# Reading an antibody interface with methyltransferase type 11

The target was a bacterial methyltransferase type 11, possibly a single domain of the protein: MYSAKDFYNQFWNNSEDGHFHDFHFKWPLVQDLVKGTKKINVLDYGCGDGSYIEGILKVNPKIKPYGIDISKIAINRAHKNIPNGTFFVQGDDKKIPLKNKSIDLVLAMDVIEHVFYADRVINEFGRIIKPGGTLFLSTPYHGLIKNLLISLRYFDQVFDPTKAHIRFFTKKTLYKLLNNAGFNVIKSGYYGRFYPIPRAMYVVCEKVK

The starting design was an antibody Fv, with its heavy and light chains each numbered sequentially: VH: QVQLQESGPGLVKPSETLSLTCTVSGFSISKRYYHWVRQAPGKGLEWLGVISYDGDTQYNTPFTSRLTISVDTSKNQFSLKLSSVTAADTAVYYCAREGGFSIKHWGQGTLVTVSS VL: EIVLTQSPDFQSVTPKEKVTITCRASQSIYGFLHWYQQKPDQSPKLLIKHADQLLSGIPSRFSGSGSGTDFTLTINSLEAEDAATYYCQQSMKYPFTFGQGTKLEIK

Here is the predicted structure of the unmutated complex.
Amino acid sequence: MYSAKDFYNQFWNNSEDGHFHDFHFKWPLVQDLVKGTKKINVLDYGCGDGSYIEGILKVNPKIKPYGIDISKIAINRAHKNIPNGTFFVQGDDKKIPLKNKSIDLVLAMDVIEHVFYADRVINEFGRIIKPGGTLFLSTPYHGLIKNLLISLRYFDQVFDPTKAHIRFFTKKTLYKLLNNAGFNVIKSGYYGRFYPIPRAMYVVCEKVK
Amino acid sequence: QVQLQESGPGLVKPSETLSLTCTVSGFSISKRYYHWVRQAPGKGLEWLGVISYDGDTQYNTPFTSRLTISVDTSKNQFSLKLSSVTAADTAVYYCAREGGFSIKHWGQGTLVTVSS
Amino acid sequence: EIVLTQSPDFQSVTPKEKVTITCRASQSIYGFLHWYQQKPDQSPKLLIKHADQLLSGIPSRFSGSGSGTDFTLTINSLEAEDAATYYCQQSMKYPFTFGQGTKLEIK
């Protein structure tokens, strides 16, 4: 059995372009967060080859971007795509190599469902984000009505063991995790398909302390 | 290497439905966005619409009542149906894969003529 | 909907000369403008993404600039093989739109 690092390295090694999962749902949300903002220090946690960072810099060239990904192949591409960016190769088992209260905005798009130490990662976001700073997080949506429909019709498709998802969040469990780490959710929503079976949920959080 | 290939009838009668399929090879269709663009003879490029691998679509405004784009991930294909065609729908039809912000990989195009 | 207006529509150009093609957007699209080359009977080919980023394998005589609403594609020292129609395209928001095209011919 190989590690998550090996899985994502094979993905990037076999891909000509970056990973654009749900890009056109996520990008407008990211654009709104960075256009005209004074929150210049931005971390993309799970940045891949830096494609979101490229777009971010076209919207707001003042931004100082940071990127973290478990895949060395992806990070090497990110360095080439964004020579002035700061990038790290890391998994969820290590501290984020950034100082306390040094980041204005963290983007964690479709990452938390893949990590083993979800509470540790969210607590690290809490450590590095400045007071009043922002966490943007997206993850697949799970809820009672949707999961009942999954059980009746789509069970094998959603619970396919060959996919990279290792956990499932409901809105309630996600909010609990975020609140425990000192975040208040100030905006939330869904994208993909329609309620009550949306594909994903997102939150915009503010760091209280 | 990603390759896209359009297929379908080259001749369609007026008032019928134009139907094309794009087969994607060298790459899984999953987790990407796929476009249809057409070009009438001697004219410029006209964006028709986009579909994600999970079926979400966005259509150009003039086509919202006539256009259907669909995807079949098990066959690594996506498709175009344009209903109630007229001679004005005669064009070269391109399928394409998005590179995030730009339309990067294009098929070779297929001419569809609408004629009696 | 974001309208892109290219200028000129047509240009006949002597080899080795500098060619400038402009694209104007009806509203700000930041740097989300892309340039395509289409030779007769061929598919469009992406030359430049994000207004100024030249794709791998594209000759260095091609360059792009601009942001906001005004964008420029420049060909320094035109070659005979550059005779084609050039399109700009915006990816700021759906529907994606193309400019009307600029046809370049060699004198």
């Amino acid at each position: 059995m190989y590690s998550a690092k090996d899985f994502y390295n094979q993905f990037w090694n076999n891909s000509e372009d970056g990973h654009f999962h749900d890009f056109h749902f996520k990008w407008p949300l990211v654009q709104d967060l960075v256009k005209g903002t004074k929150k210049i220090n931005v971390l993309d946690y799970g940045c891949g080859d830096g494609s979101y960072i490229e777009g971010i810099l076209k919207v707001n060239p003042k931004i100082k971007p940071y990127g973290i990904d478990i895949s060395k192949i992806a990070i090497n591409r990110a360095h080439k795509n964004i020579p002035n960016g700061t990038f790290f190769v890391q998994g969820d088992d290590k501290k984020i190599p950034l100082k306390n209260k040094s980041i204005d905005l963290v983007l964690a798009m479709d990452v938390i469902e893949h990590v083993f130490y979800a509470d540790r990662v969210i607590n690290e976001f809490g450590r590095i984000i400045k007071p009043g700073g922002t966490l943007f997080l997206s993850t697949p949506y799970h809820g009672l009505i949707k999961n009942l429909l999954i059980s009746l019709r789509y069970f094998d498709q959603v619970f396919d063991p060959t996919k990279a998802h290792i956990r499932f969040f409901t809105k309630k469990t996600l909010y609990k995790l975020l609140n425990n780490a000192g975040f208040n959710v100030i905006k939330s929503g869904y994208y993909g398909r329609f309620y009550p079976i949306p594909r994903a949920m997102y939150v915009v959080c503010e760091k209280v302390k | 290497q990603v390759q896209l290939q359009e297929s379908g009838p080259g001749l369609v009668k007026p008032s019928e439905t134009l139907s094309l399929t794009c087969t994607v090879s060298g790459f899984s269709i999953s987790k990407r966005y796929y476009h249809w663009v057409r070009q009438a003879p001697g004219k410029g490029l006209e964006w028709l619409g986009v579909i994600s691998y999970d079926g979400d679509t966005q259509y150009n405004t003039p086509f919202t009542s006539r256009l259907t784009i669909s995807v079949d991930t098990s066959k690594n294909q996506f498709s175009l149906k344009l209903s109630s065609v007229t001679a004005a729908d005669t064009a070269v039809y391109y399928c394409a894969r998005e590179g995030g912000f730009s339309i990067k990989h294009w098929g070779q195009g297929t001419l569809v003529t609408v004629s009696s | 909907e974001i309208v892109l207006t290219q200028s000129p529509d047509f240009q006949s150009v002597t080899p080795k000369e500098k060619v400038t093609i402009t694209c104007r957007a009806s509203q700000s699209i930041y740097g989300f403008l892309h340039w395509y080359q289409q030779k007769p009977d061929q598919s469009p080919k992406l030359l430049i993404k994000h207004a100024d980023q030249l794709l791998s394998g594209i000759p260095s005589r091609f360059s792009g600039s601009g942001s906001g609403t005004d964008f420029t594609l420049t060909i320094n020292s035109l070659e005979a093989e550059d005779a084609a129609t050039y399109y700009c395209q915006q990816s700021m928001k759906y529907p994606f739109t193309f400019g009307q095209g600029t046809k370049l011919e060699i004198k």

All structures and effects on binding described here were predicted by computation, and none was measured.

## The CDR1 loops and the light framework

The first mutant combined heavy Y33L in CDR-H1 with light Y30N in CDR-L1. In the starting design, which served as the initial reference, heavy Tyr33 lay against target His24 and light Tyr30 against target Val59. Predicted affinity fell, and neither mutation was kept. The leucine touched target His21 instead, while the asparagine only grazed the target. Heavy Tyr53 also lost its hold on target Arg199, although heavy Asp56 gained a salt bridge there. Smaller side chains probably covered the surface less well than the rings had, but the cost could not be assigned to either position.

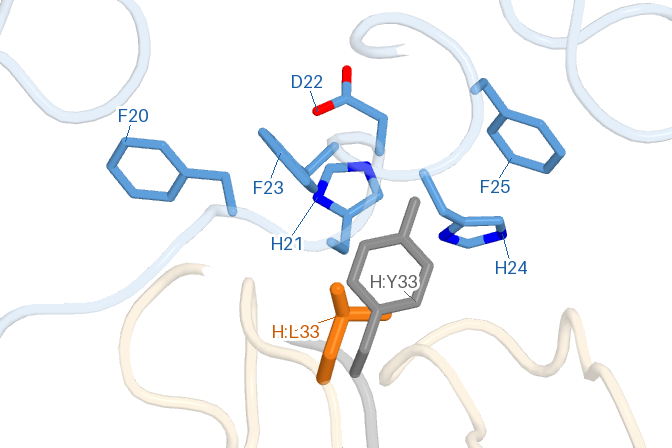
Heavy Y33L is shown beside target Phe20 through Phe25, with the old side chain gray, the new one orange and the target residues blue. The close-ups each come from a single predicted structure, whose polar contacts are dashed; the text counts only contacts that most of the models share.

Next came light G31Q and K49N. Light Gly31 in CDR-L1 had only brushed target Lys58, whereas the framework residue light Lys49 formed a salt bridge with target Glu54. This mutant was a far poorer predicted binder, so the reference stood. It could not be placed reliably on the target, which left no new contacts to inspect. Loss of the charge pair and crowding where glycine had been were both plausible causes.

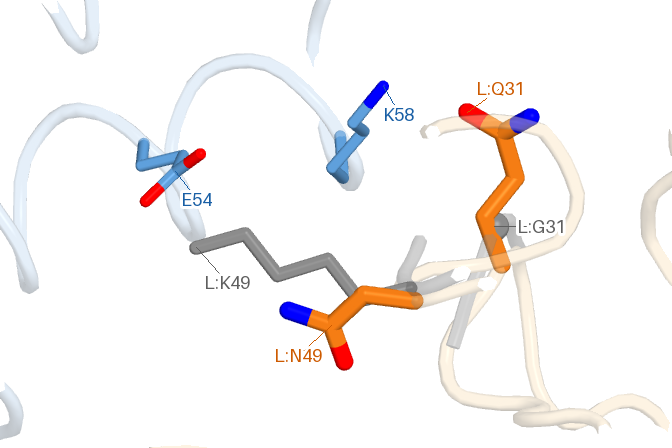
Light G31Q and K49N are shown with target Glu54 and Lys58.

## The CDR3 loops

Light M92D and F96H both lay in CDR-L3. Light Met92 had made glancing contact with target Gln31, and light Phe96 had no consistent partner on the target. Predicted affinity rose sharply, and this mutant became the reference. Light Asp92 formed a hydrogen bond to target Gln31, while light His96 still made no lasting contact. Elsewhere, heavy Arg32 gained a salt bridge with target Asp17, and heavy Tyr53 stopped leaning on target Arg199. A carboxylate accepts a hydrogen bond from an amide much more readily than methionine does, which offered one explanation, though an indirect contribution from the histidine remained possible.

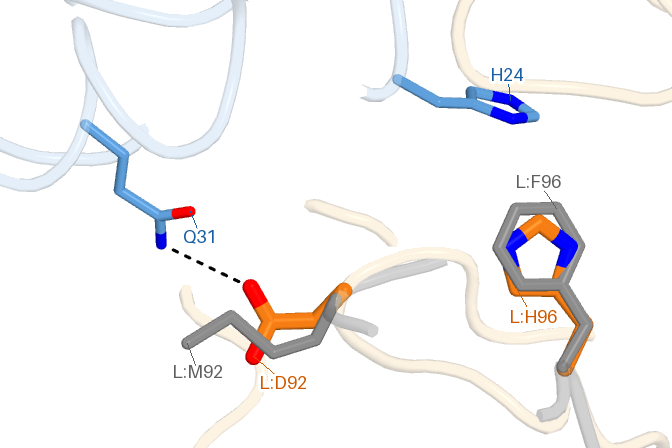
Light M92D and F96H appear with target His24 and Gln31.

Heavy E98Q in CDR-H3 was paired with light Y94F in CDR-L3. Both original residues had rested against target His24 and hydrogen-bonded to it. Predicted affinity was essentially unchanged, and the reference was retained. Heavy Gln98 only skimmed target Phe20 and Phe23, and light Phe94 had no persistent contact. However, heavy Tyr33 picked up a hydrogen bond to target His24 and heavy Asp56 settled against the same ring, so neighboring residues may have made up for the losses.

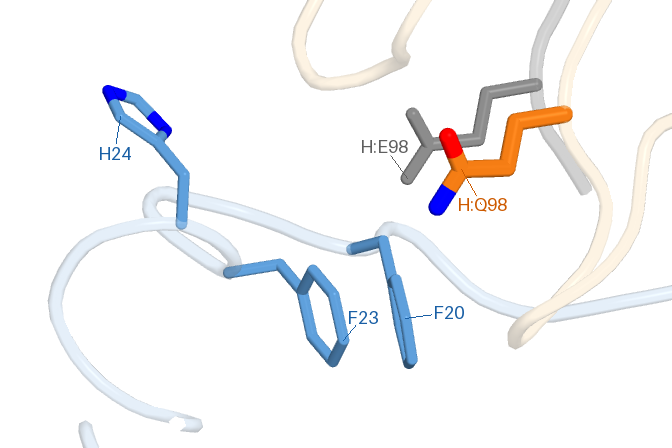
Heavy E98Q is shown near target Phe20, Phe23 and His24.

Another mutant joined heavy G99Y to light Y30N. Heavy Gly99 in CDR-H3 had been just within reach of target Asp17 and Phe20, and light Tyr30 had covered target Val59. The pair was predicted to impair binding severely and was dropped. No dependable bound arrangement emerged. Glycine fits tight spaces and permits unusual backbone angles, so a tyrosine might have crowded or reshaped the loop, but removal of the light-chain ring could also have mattered.

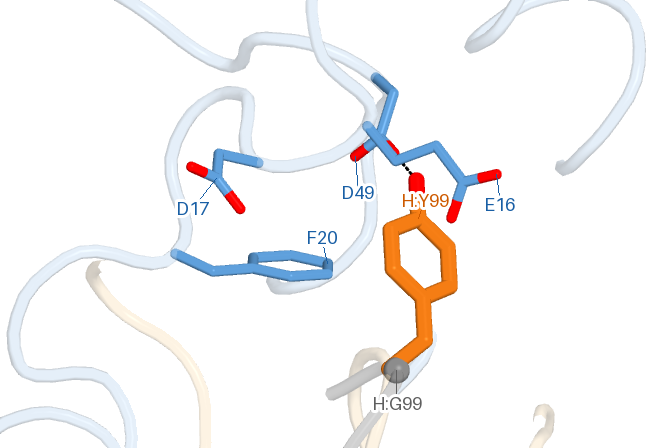
Heavy G99Y is shown with target Glu16, Asp17, Phe20 and Asp49.

## The CDR2 loops

Heavy D54W and light Q53K changed the second CDR of each chain. Heavy Asp54 had formed a salt bridge with target Arg199 but also sat near the like charge of target Asp22. Light Gln53 had only marginal contact with target Glu54 and Lys58. The mutant was a better predicted binder, and both mutations were carried into a new reference. Heavy Trp54 lay against target Arg199, while light Lys53 made a salt bridge with target Glu54 and a hydrogen bond to target Asn81. Relief of repulsion on the heavy side and a new charge pair on the light side could each have helped.

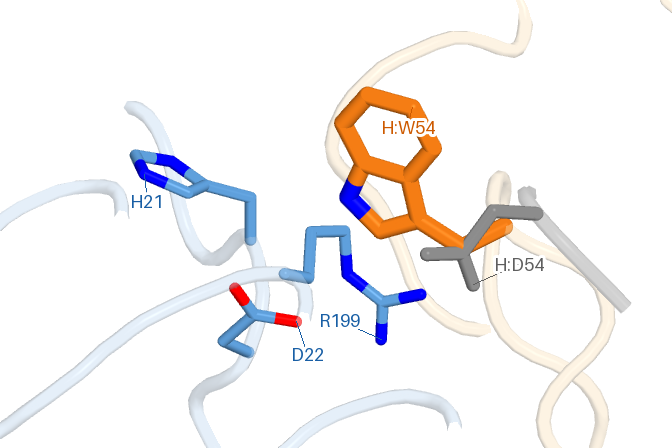
Heavy D54W appears beside target His21, Asp22 and Arg199.

## Around target Asp17 and His24

In CDR-H3, heavy R97S was combined with heavy G99F. The arginine had formed a salt bridge with target Asp17, and the glycine had lightly touched that residue and target Phe20. Predicted affinity fell steeply, leaving the reference in place. Heavy Ser97 made no stable contact, heavy Phe99 pressed against target Asp17, and the salt bridge between light Lys49 and target Glu54 disappeared. Offering a carboxylate a nonpolar ring in place of a positive partner was probably unfavorable, although the two mutations were not separated.

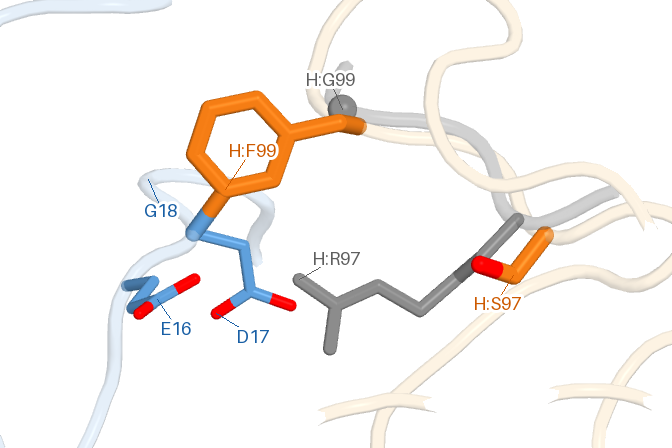
Heavy R97S and G99F are shown with target Glu16, Asp17 and Gly18.

Light Y94F was then made alone. In the reference, light Tyr94 both touched target His24 and hydrogen-bonded to it. Removing the hydroxyl was predicted to improve binding, and the mutant became the reference. Light Phe94 kept the ring contact with target His24, and heavy Arg32 gained contact with target His19. A hydrogen bond at an interface must repay the cost of stripping water from its partners, and this one may not have done so. The earlier neutral pairing with heavy E98Q hinted that losing the glutamate had offset a gain, though that comparison used a different reference.

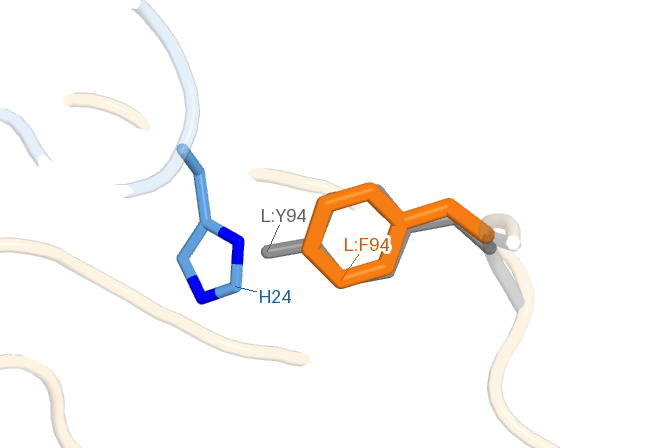
Light Y94F is shown next to target His24.

The next mutant carried heavy K31G and G99S. Heavy Lys31 in CDR-H1 had leaned on target His19, while heavy Gly99 still grazed target Asp17 and Phe20. It was expected to bind about as well as the reference and was not adopted. Heavy Gly31 made a backbone-to-backbone hydrogen bond with target Phe20, and heavy Ser99 hydrogen-bonded to target Asp17. These bonds may have balanced the lost packing of heavy Lys31 and Arg32 against target His19. In this combination, heavy position 99 appeared to have room for a small polar side chain.

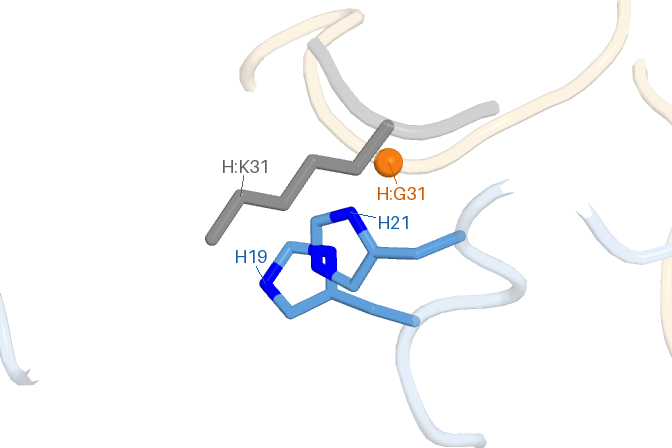
Heavy K31G appears with target His19 and His21.

## CDR-H2 and target Arg199

Heavy W54E and D56E placed two glutamates in CDR-H2. Heavy Trp54 had touched target His21 and Arg199. Heavy Asp56 had contacted target Phe25 and formed a salt bridge with target Arg199, close to the negative charge of target Asp22. Predicted affinity held level, so the reference stayed. Both glutamates formed salt bridges with target Arg199, while light Lys53 lost its hydrogen bond to the backbone of target Asn81. The arginine, which sat on a strand, seemed about equally suited to an aromatic face or another acidic partner.

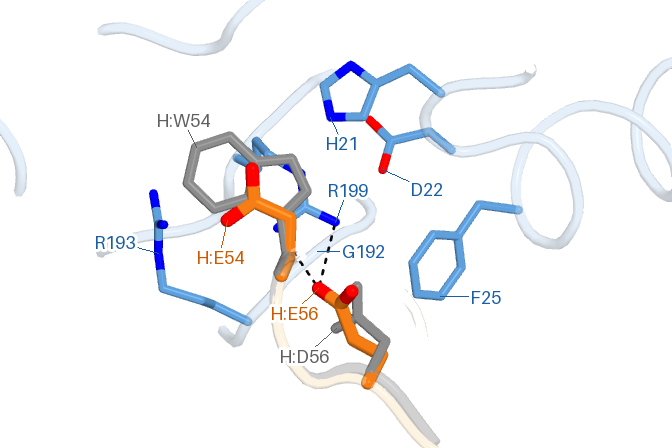
Heavy W54E and D56E are shown among target residues including His21, Asp22, Phe25 and Arg199.

## The helical surface around target Trp27

Heavy F101I and light F32I each replaced a ring with a branched aliphatic side chain. Heavy Phe101 in CDR-H3 had nestled against target Phe23, Trp27 and Gly55, and light Phe32 in CDR-L1 against target Trp27, Gly55, Lys58 and Val59. The mutant was expected to be a much weaker binder and was set aside. Of those contacts, heavy Ile101 kept only target Phe23 and light Ile32 only target Trp27. Hydrophobicity alone apparently did not suffice. A helical glycine leaves a shallow hollow that a flat ring can cover, and isoleucine probably lacked the shape and reach.

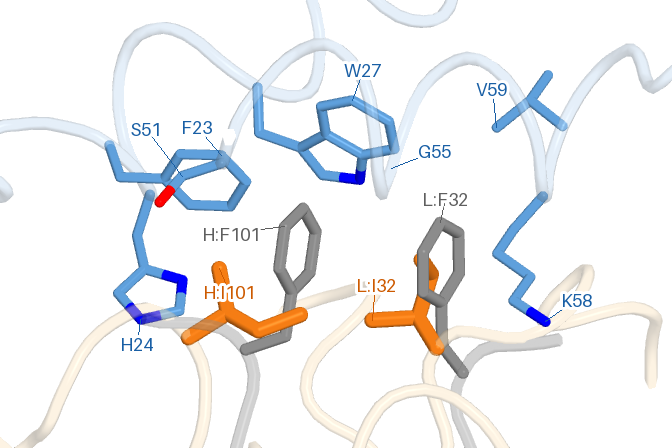
Heavy F101I and light F32I appear with target residues including Phe23, Trp27, Gly55, Lys58 and Val59.

Light F32I by itself removed just the ring that spanned target Trp27, Gly55, Lys58 and Val59. The result was a poorer predicted binder, and the phenylalanine was retained. This time the isoleucine rested only on target Lys58, and heavy Arg32 lost its salt bridge with target Asp17. In neither mutant did isoleucine bridge the helices. The larger loss in the double mutant suggested that heavy Phe101 made a contribution of its own.

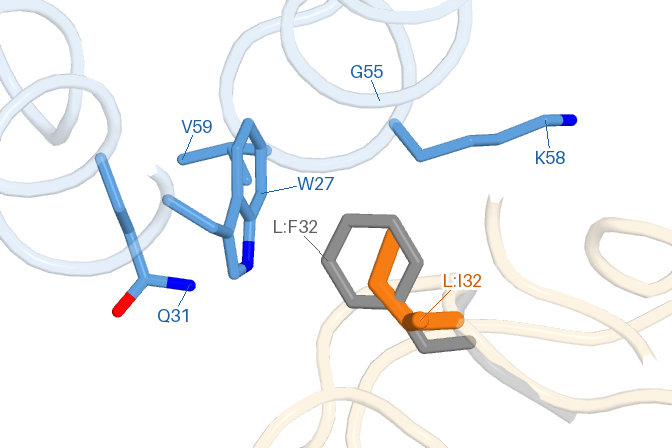
Light F32I is shown with target Trp27, Gln31, Gly55, Lys58 and Val59.

## CDR-H1 and CDR-H2

Heavy K31R was combined with heavy Y33S. Heavy Lys31 had touched target His19, while heavy Tyr33 lay along target Asp22, Phe23 and His24 and hydrogen-bonded to the backbone of the latter two. These mutations were predicted to impair binding and were not kept. Heavy Arg31 shifted to target His21, making a backbone hydrogen bond, but heavy Ser33 scarcely reached target His24. Heavy Asp56 also lost its salt bridge with target Arg199. Serine preserved a hydroxyl but not the ring that had positioned it, a likely cause of the loss, though the arginine could have contributed.

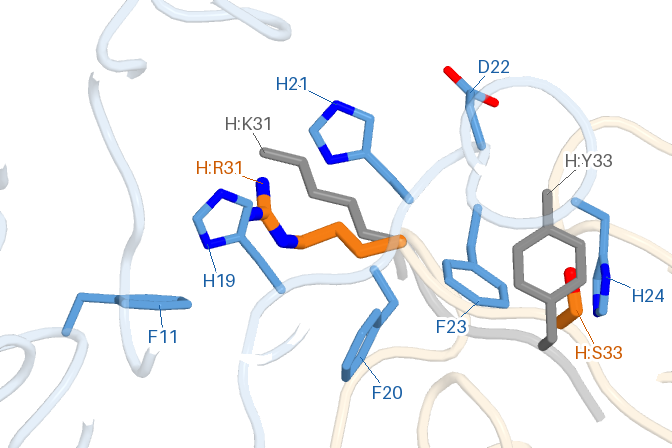
Heavy K31R and Y33S are shown with target Phe11 and His19 through His24.

Heavy Y33L returned alongside heavy W54Q. The tyrosine had engaged target Asp22 through His24, and the tryptophan target His21 and Arg199. Predicted affinity fell a long way, and the reference was unchanged. Heavy Gln54 touched and hydrogen-bonded to target Arg199, but heavy Leu33 made only faint contacts, and heavy Glu98 let go of target His24. Every mutant lacking heavy Tyr33 had fared worse, which pointed to that residue, although each had carried a second mutation.

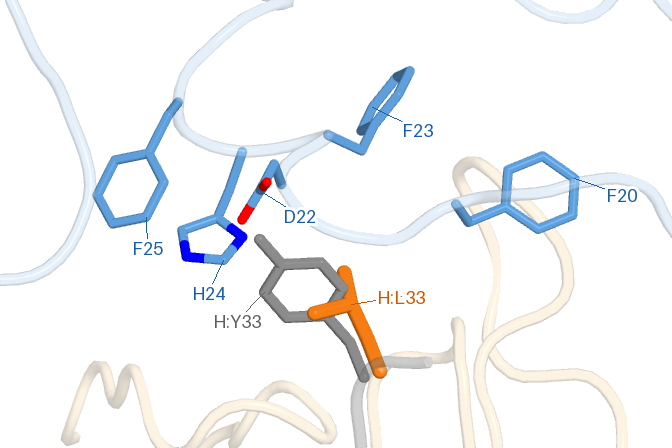
Heavy Y33L appears beside target Phe20 and Asp22 through Phe25.

The single mutation heavy W54R put a positive side chain where the indole had met target His21 and Arg199. It had little effect on predicted binding, and the tryptophan stayed. Heavy Arg54 lay against target Arg199 and made a hydrogen bond with it involving the backbone, despite their like charges. Those contacts may have offset the repulsion. Together with the glutamate mutant, this suggested that heavy position 54 had no strong charge preference.

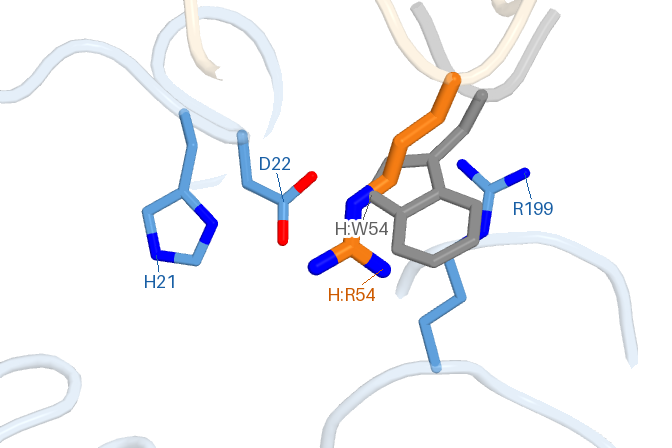
Heavy W54R is shown with target His21, Asp22 and Arg199.

## CDR-L1 and target Val59

Light Y30R replaced the tyrosine that had rested on target Val59. The mutant was a far poorer predicted binder and was not carried forward. Light Arg30 hydrogen-bonded to target Gln31 instead of covering the valine, and heavy Lys31 and Arg32 lost contacts around target Gly18 and His19. The new polar bond evidently failed to replace the nonpolar contact, and nearby target lysines may have disfavored another positive charge. This single mutation also made it more plausible that light Y30N had contributed to the earlier losses.

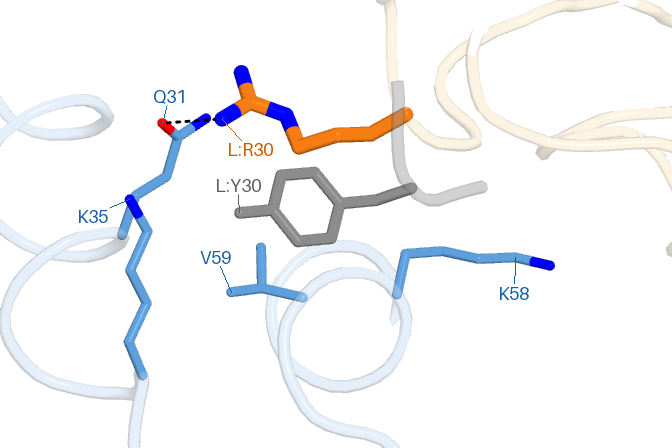
Light Y30R is shown with target Gln31, Lys35, Lys58 and Val59.

## The whole interface

The best design overall carried heavy D54W and light Q53K, M92D, Y94F and F96H. It was expected to be a far stronger binder than the starting design, and its interface was modelled with confidence.

Its sequence was: VH: QVQLQESGPGLVKPSETLSLTCTVSGFSISKRYYHWVRQAPGKGLEWLGVISYWGDTQYNTPFTSRLTISVDTSKNQFSLKLSSVTAADTAVYYCAREGGFSIKHWGQGTLVTVSS VL: EIVLTQSPDFQSVTPKEKVTITCRASQSIYGFLHWYQQKPDQSPKLLIKHADKLLSGIPSRFSGSGSGTDFTLTINSLEAEDAATYYCQQSDKFPHTFGQGTKLEIK

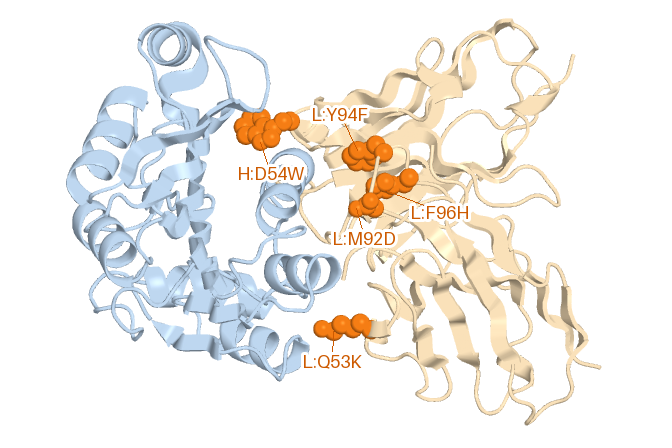
The whole final complex is shown with the target pale blue, the binder pale orange and the side chains that differ from the start as orange spheres.

The predictions favored aromatic side chains against the target's helices: light Tyr30 on target Val59, and light Phe32 and heavy Phe101 across target Trp27 and Gly55. Single mutations supported the light-chain rings most directly. Around target His24, they favored phenylalanine over tyrosine at light position 94 and, on evidence from paired mutations, tyrosine at heavy position 33 and perhaps glutamate at heavy position 98.

Around these rings, the favored designs supplied complementary polar partners: light Asp92 for target Gln31, light Lys49 and Lys53 for target Glu54, heavy Arg32 for target Asp17, and an acid at heavy position 56 for target Arg199. The individual worth of these contacts was not isolated. Heavy position 54 was permissive, with tryptophan, arginine and, in one pairing, glutamate giving similar predicted affinity.

The predictions argued against replacing the rings at light positions 30 and 32 or heavy positions 33 and 101, even when the substitute was hydrophobic or offered a hydrogen bond. They also disfavored combinations that removed light Lys49 or heavy Arg97, or that put a bulky ring at heavy position 99, where glycine or serine appeared to fit.